Nanobody variants against a Pseudomonadota heavy metal transport/detoxification protein

An arginine projects from a helix of the target, a heavy metal transport/detoxification protein from Pseudomonadota, at a site that also presents a leucine, a second arginine and several acidic side chains. All structures and binding effects here are computed estimates that only experiments could confirm.

Target sequence: MAHQGQGPAGDRVELLMQVEGMTCAGCVEAVTRAIRRLDPEAAVAVDLGQGRVSVTTDAQAIDVAQVLQRAGYEARAMTG

Starting nanobody: QVQLVESGGGLVQAGGSLRLSCAASGFTLTILIDHWYRQAPGKEREWVAAIVVESGSTHYADSVKGRFTISRDNAKNTVYLQMNSLKPEDTAVYYCNVVAGDSGGGEYDYWGQGTQVTVSA

The predicted pose of the binder on its target:
Amino acid sequence: MAHQGQGPAGDRVELLMQVEGMTCAGCVEAVTRAIRRLDPEAAVAVDLGQGRVSVTTDAQAIDVAQVLQRAGYEARAMTG
Amino acid sequence: QVQLVESGGGLVQAGGSLRLSCAASGFTLTILIDHWYRQAPGKEREWVAAIVVESGSTHYADSVKGRFTISRDNAKNTVYLQMNSLKPEDTAVYYCNVVAGDSGGGEYDYWGQGTQVTVSA
């Protein structure tokens, strides 16, 4: 049951992230760049008003959160 | 000084295999993510594979899934790309890319000079 890193990439899915600290005009680009360093093929949509980021990727949510955290944005997955 | 040295490229017949290596040295920043990219003549550079150093997670471009495997030897600071079932369309210069970070959240890209892979019919 341990959630080890996955092997080869699976299907791309939409990850919804609650992201704090997006208070500036350049945050959309910064968040997008951070995520695309992890997965250059990710589709990213940022809602600054609600502090939410949608990421379509085969990367793991924990890795997405970690790249956002390194960029200065606290992030957690919003699984439905 | 930071260096990334790719090796392992060459000429191979379709259906064959190659293993690329990228040895990283001189890094004082934390290596976060390793990538392989490739660029065929007349085309833009395209992403091939990634490995996240901390978690070990890997993911791949659709065109190489099931044929290529990225891996990393953390003790040697070396990333590998095992390429199986090679096709002529895999012919390209393959580049190692390292994303490294500082404690303040700065992130920096480093690139090797590339190694040529040629797959003949």

Numbering runs sequentially along each chain, without an antibody numbering scheme. The arginine is target R70. Target residues are labelled as such, and all others belong to the nanobody. Each variant is built on and compared with the reference, the best design so far, which changes only where stated.

(1) The predicted binding change for L32G/E54D/S55D is a large decrease. In the reference, CDR1 residue L32 rests against target R70, while in CDR2 E54 grazes target Q66 and S55 hydrogen-bonds to target D63. The variant has no reliable placement. Glycine removes a nonpolar surface, and aspartate at 55 would set one carboxylate against another, so either could contribute.

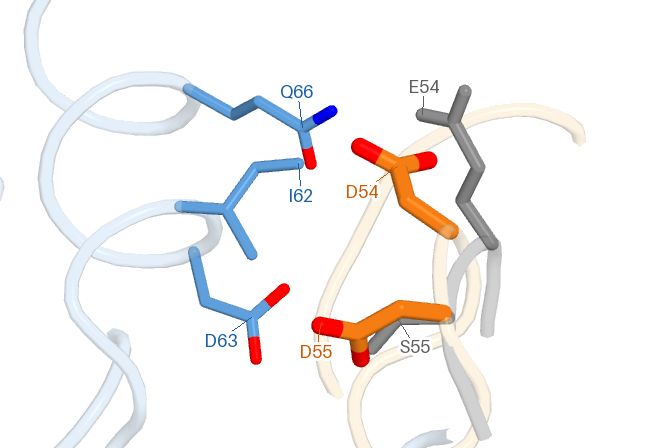
S55D and E54D, laid onto the earlier pose near target I62, D63 and Q66, with old side chains gray, new ones orange and target residues blue. Dashes in these pictures mark polar contacts in a single prediction; only those that persist from model to model count as bonds in the text.

(2) For G101L/D102W, the computed call is about no difference. In CDR3, G101 brushes target R70 and the D102 backbone hydrogen-bonds to it. Neither replacement keeps a consistent contact, which suggests that this backbone bond is dispensable and that the added bulk finds nothing to grip.

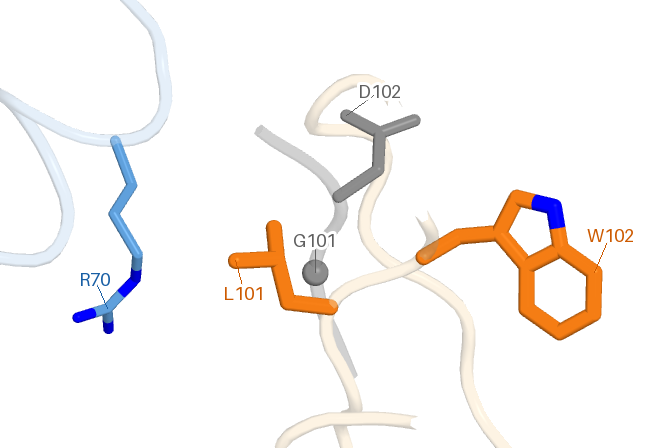
D102W and G101L with target R70.

(3) Grafting G105L/D109N onto the reference is predicted to loosen its grip. G105 lies at the edge of target R70, and D109 forms a salt bridge with target R37. The variant's position is uncertain. Asparagine keeps the size of aspartate but lacks its charge, a plausible cost, although leucine may also constrain the glycine-rich CDR3.

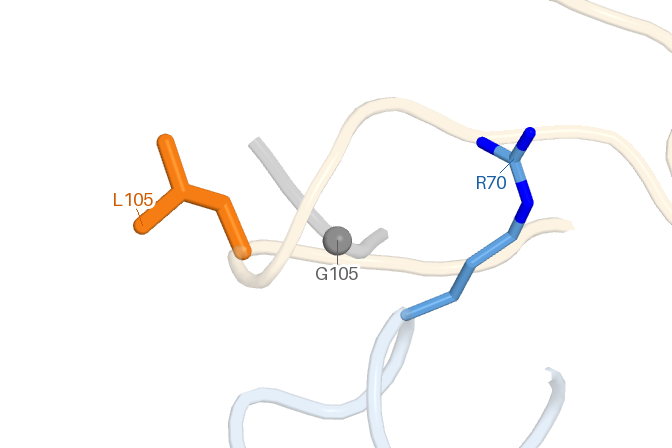
G105L with target R70.

(4) H35I/E54S reads as a large loss for predicted binding. H35, in CDR1, hydrogen-bonds to the backbone of target R37 and lies against target P40. No dependable pose emerges. Isoleucine cannot make that hydrogen bond, which probably matters more than shortening E54, given its faint contact with target Q66.

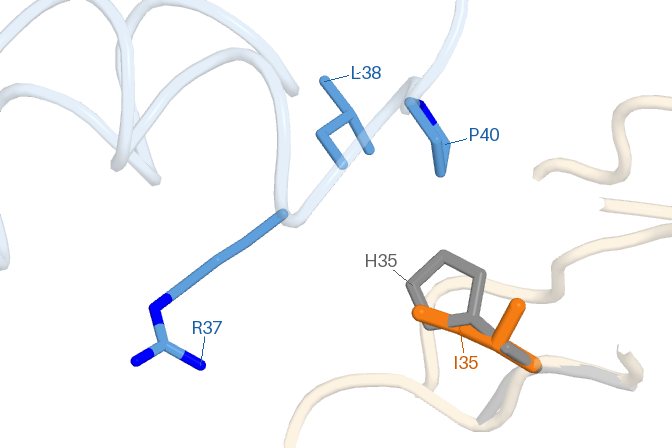
H35I, laid onto the earlier pose, with target R37, L38 and P40.

(5) G56T/S57Y/G105N brings a decrease in computed binding. S57 hydrogen-bonds to target D63, while G56 and G105 skim target Q6 and R70, respectively. The model cannot place the variant with confidence. Tyrosine retains a hydroxyl but carries it much farther from the backbone, perhaps beyond the aspartate, and both glycine replacements reduce loop flexibility.

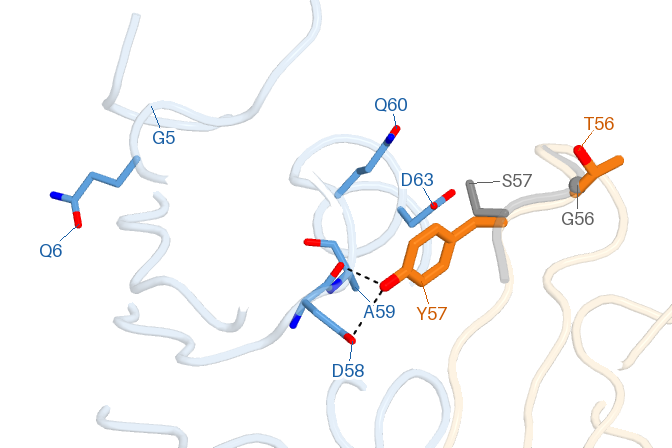
S57Y and G56T near target Q6, D58, Q60 and D63.

(6) For I33L/E54V/Y108G, the predicted call is much worse. I33 makes a nonpolar contact with target L38, whereas E54 and Y108 only graze target Q66 and R37, respectively. The variant finds no settled pose. The old contacts do not explain so large a loss, since leucine preserves the nonpolar character at 33.

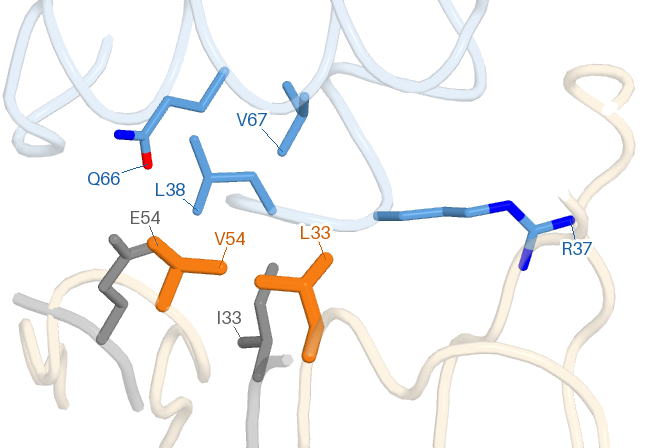
I33L and E54V with target R37, L38, Q66 and V67.

(7) Adding L32F/I33E/D34Y to the reference is predicted to tighten its grip greatly. F32 lies against target R70 as leucine did, now offering a flat aromatic face. E33 keeps the contact with target L38 and adds a salt bridge to target R70. Position 34 has no lasting contact before or after. Elsewhere, H35 trades target P40 for L38, and D102 loses its backbone bond. The backbone of framework D62 gains a hydrogen bond to target E41, although their negative charges come close. A ring and a carboxylate together suit an arginine and plausibly explain the gain, but no edit is isolated. This variant becomes the reference.

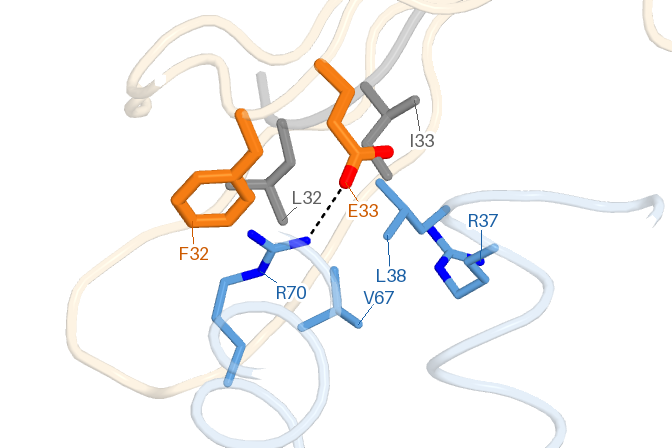
I33E and L32F with target R37, L38, V67 and R70.

(8) F32Q/Y108W amounts to a large loss for modelled binding. F32 lies along target R70, and Y108 now has no regular contact. The variant cannot be placed reliably. Exchanging the ring for a polar amide probably weakens packing against the arginine, though tryptophan could also disturb CDR3.

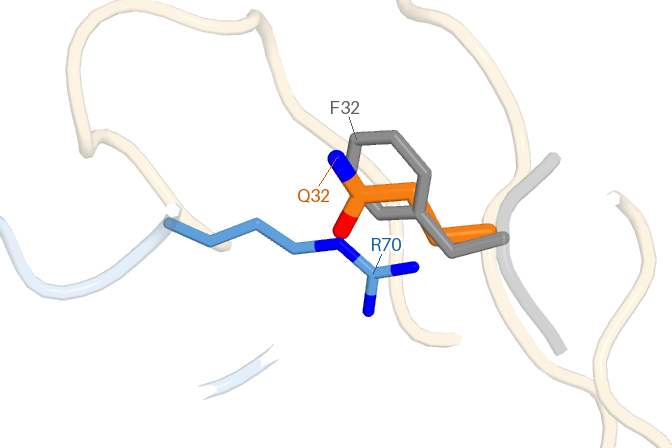
F32Q with target R70.

(9) The predicted binding change for V52N/E107P/Y108D is a large decrease. V52 sits against target D63, and E107 now forms salt bridges with both target R37 and R70. The variant has no trustworthy pose. Proline removes the charge shared between the arginines and restricts the backbone, a likely cost that cannot be separated from the other edits.

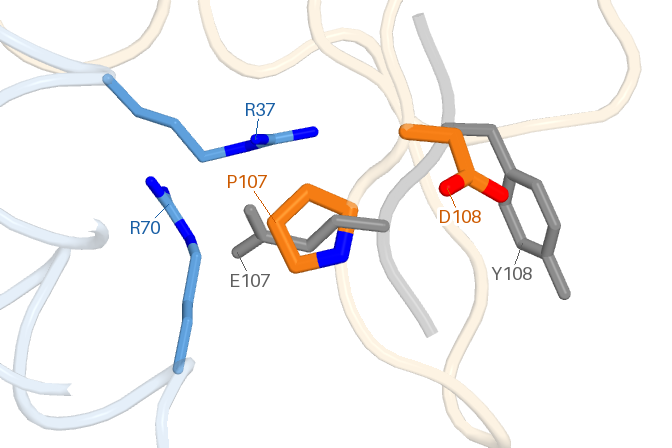
E107P and Y108D with target R37 and R70.

(10) For E33H/E54N/Y108N, the computed call is much worse. E33 touches target L38 and pairs with target R70, while E54 and Y108 make little or no contact. The binding geometry becomes uncertain. Histidine cannot supply a negative charge, so loss of the salt bridge is a reasonable explanation.

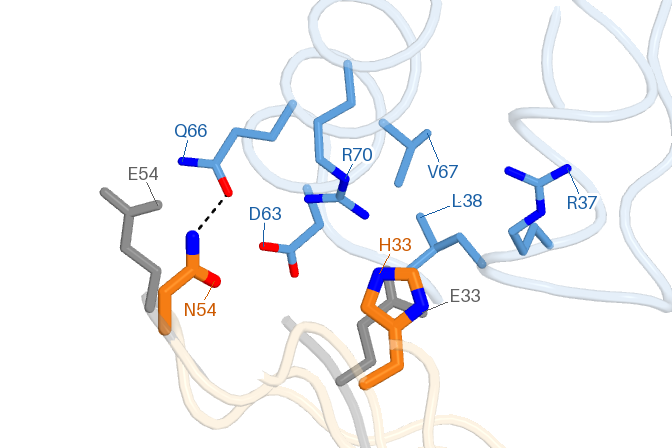
E33H and E54N near target L38, Q66 and R70.

(11) Grafting H59Y/G105E onto the reference is predicted to loosen its grip greatly. H59, in CDR2, hydrogen-bonds to the backbone of target L38 and nestles among target L38, D39, D58 and A59. Y59 still touches target L38 and A59 but hydrogen-bonds instead to target D63 and the backbone of target Q60. E105 loses glycine's faint contact with target R70. The pose shifts, separating H35 from target L38, W47 from target E41 and Y60 from target R12. Tyrosine may be too long here, gaining its bonds at the expense of the wider interface.

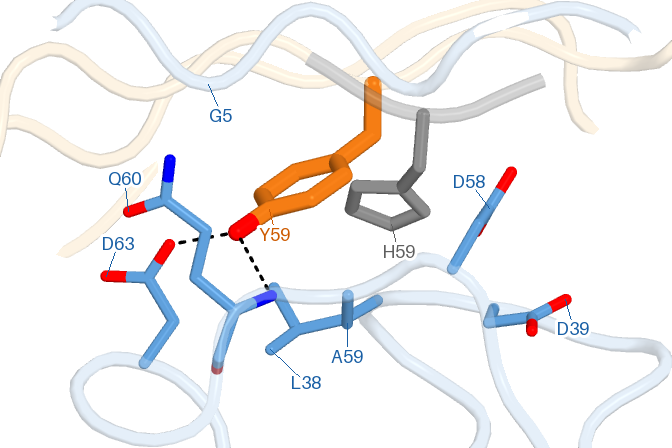
H59Y with target L38, D39, D58, A59, Q60 and D63.

(12) F32G/E107R reads as a large loss for predicted binding. Both original residues contact target R70, and E107 also pairs with target R37. No credible pose results. Glycine strips away the ring, and arginine at 107 would probably be repelled by the two target arginines that glutamate attracts.

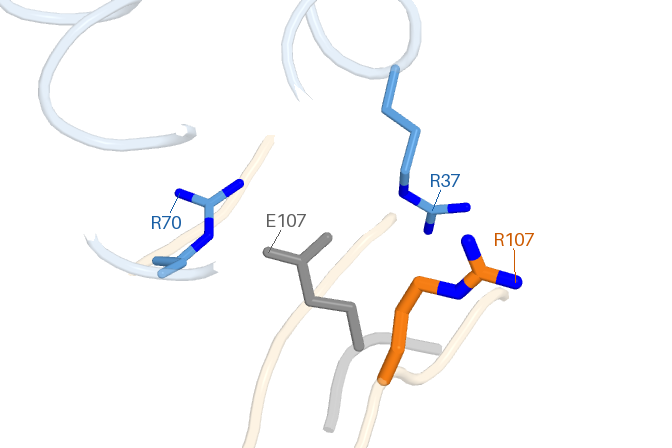
E107R, laid onto the earlier pose, with target R37 and R70.

(13) V52A/G56L brings a large decrease in computed binding. Alanine only brushes target D63, where valine fits closely, and position 56 has no consistent contact as either residue. The smaller side chain may leave a gap, and leucine may strain the CDR2 turn.

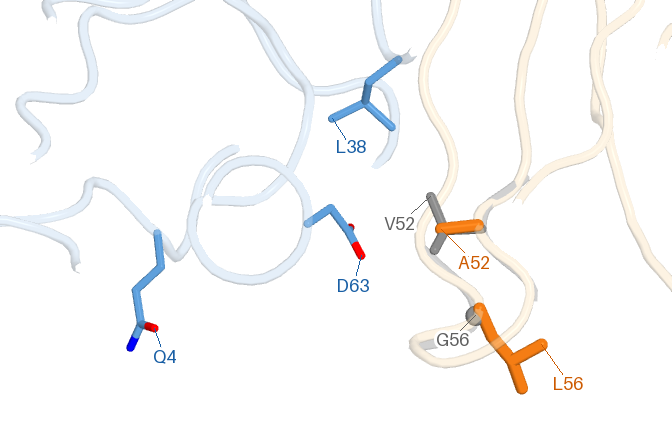
V52A and G56L with target Q4, L38 and D63.

(14) For I51M/T58I, the predicted call is much worse. Neither residue at 51 engages the target, and I58 loses threonine's faint contacts with target G5, Q6, G7 and D58. These small changes do not account for the size of the loss.

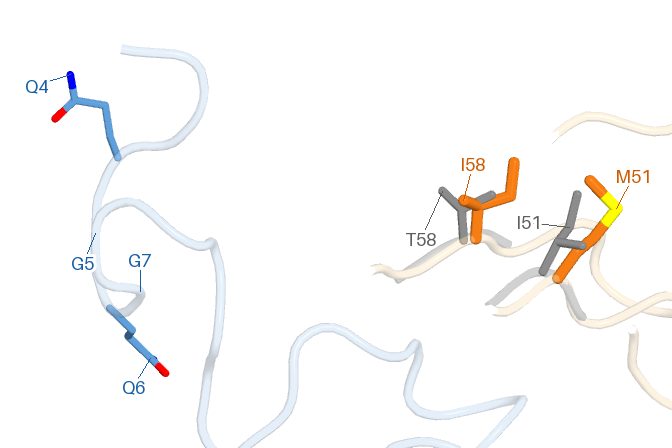
T58I and I51M near target Q4, G5, Q6 and G7.

(15) Adding V52I/G56R/T58D to the reference is predicted to weaken its hold greatly. The reference has V52 against target D63, G56 without regular contact and T58 at the fringe of target D58. The variant lacks a dependable pose. Crowding at 52, loss of the turn's glycine and repulsion between the new aspartate and target D58 are all possible causes.

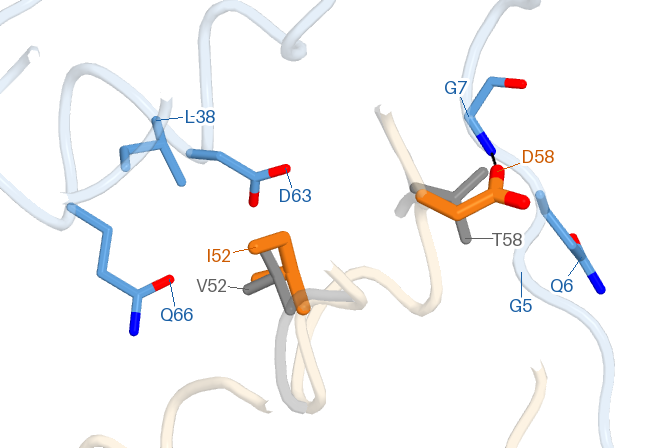
V52I and T58D near target Q6, G7, L38 and D63.

(16) I51F/H59I amounts to a gain for modelled binding. I59 gives up histidine's hydrogen bond to the backbone of target L38 but stays in contact with target L38, D39, D58 and A59. F51, like I51, does not engage the target, and D62 moves near the like-charged target D58. A compact nonpolar side chain appears to suit position 59, although F51 could help indirectly by supporting CDR2. This variant becomes the reference.

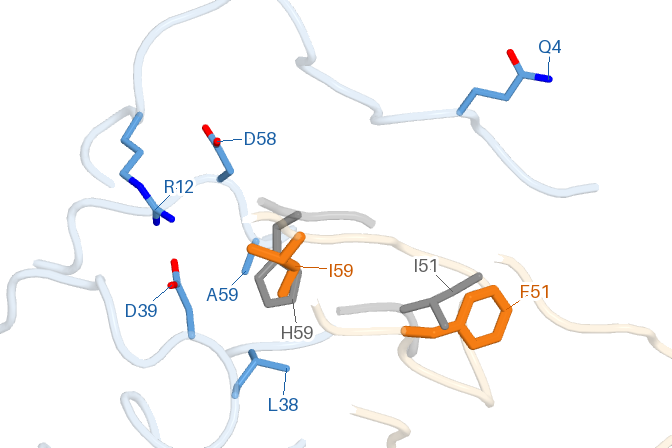
H59I and I51F near target L38, D39, D58 and A59.

(17) The predicted binding change for E33M/T58P/I59G is a decrease. M33 leans on target L38 but cannot keep the salt bridge to target R70. G59 abandons isoleucine's packing and merely skims target D58, as does P58, where threonine brushed target Q6. Y60 gains a backbone hydrogen bond to target D58, and D62 moves away from that charge. These benefits apparently fail to offset the lost charge pair and packing.

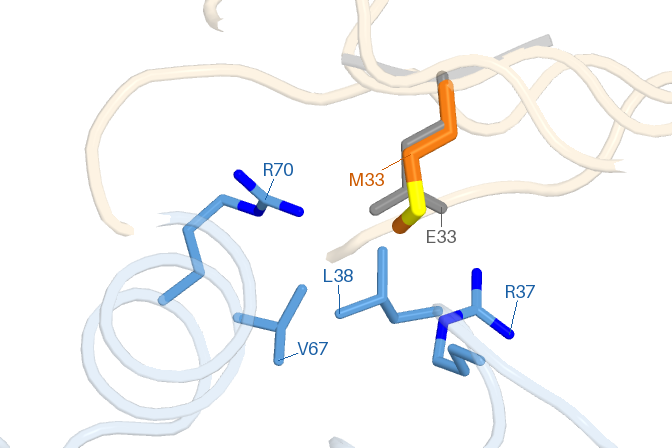
E33M with target R37, L38, V67 and R70.

(18) For V52A/E54Q/S57G, the computed call is much worse. In the reference, V52 rests on target D63, E54 now hydrogen-bonds to target Q66, and S57 bonds to target Q60 and D63. The nanobody moves, bringing A52 against target G72 and Y73, Q54 against target G26 and C27, and G57 to the edge of target G72. I59 leaves target D58, and both Y60 and D62 lose target R12. The original CDR2 side chains thus seem collectively to hold the pose.

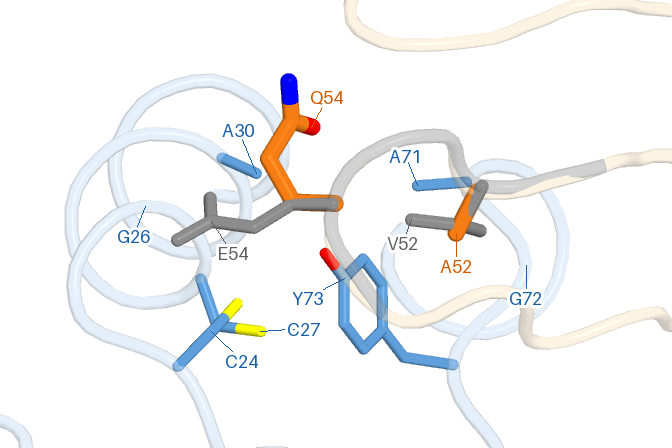
E54Q and V52A, with the old binder laid onto the new pose, near target G26, C27, G72 and Y73.

The best design overall is variant 16, which carries L32F/I33E/D34Y/I51F/H59I. Its modelled interface is confident, and it is predicted to bind far better than the start.

Final nanobody: QVQLVESGGGLVQAGGSLRLSCAASGFTLTIFEYHWYRQAPGKEREWVAAFVVESGSTIYADSVKGRFTISRDNAKNTVYLQMNSLKPEDTAVYYCNVVAGDSGGGEYDYWGQGTQVTVSA

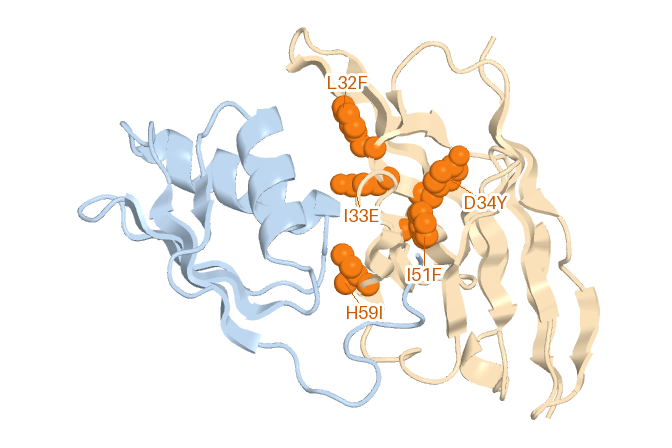
The final complex, with the target pale blue, the nanobody pale orange and side chains that differ from the start as orange spheres.

The predictions favor meeting target R70 and R37 with acidic side chains and a ring: E33 pairs with the former, D109 with the latter and E107 with both, while F32 lies against target R70. Around target L38, they favor H35 for its bond to the neighbouring backbone and a medium-sized nonpolar residue at 59. Near target D63, they favor valine at 52 and small hydroxyl donors at 55 and 57, with E54 reaching target Q66. The framework completes the interface, with W47 on target P40 and E41, Y60 and D62 bonded to target R12, and K65 paired with target D58.

The predictions disfavor removing or reversing the charges facing the arginines, placing an acid opposite target D63, trimming the ring at 32, using tyrosine or glycine at 59, and replacing V52, G56 or T58 with the residues tried. Because every variant combines edits, these preferences for individual positions remain inferences.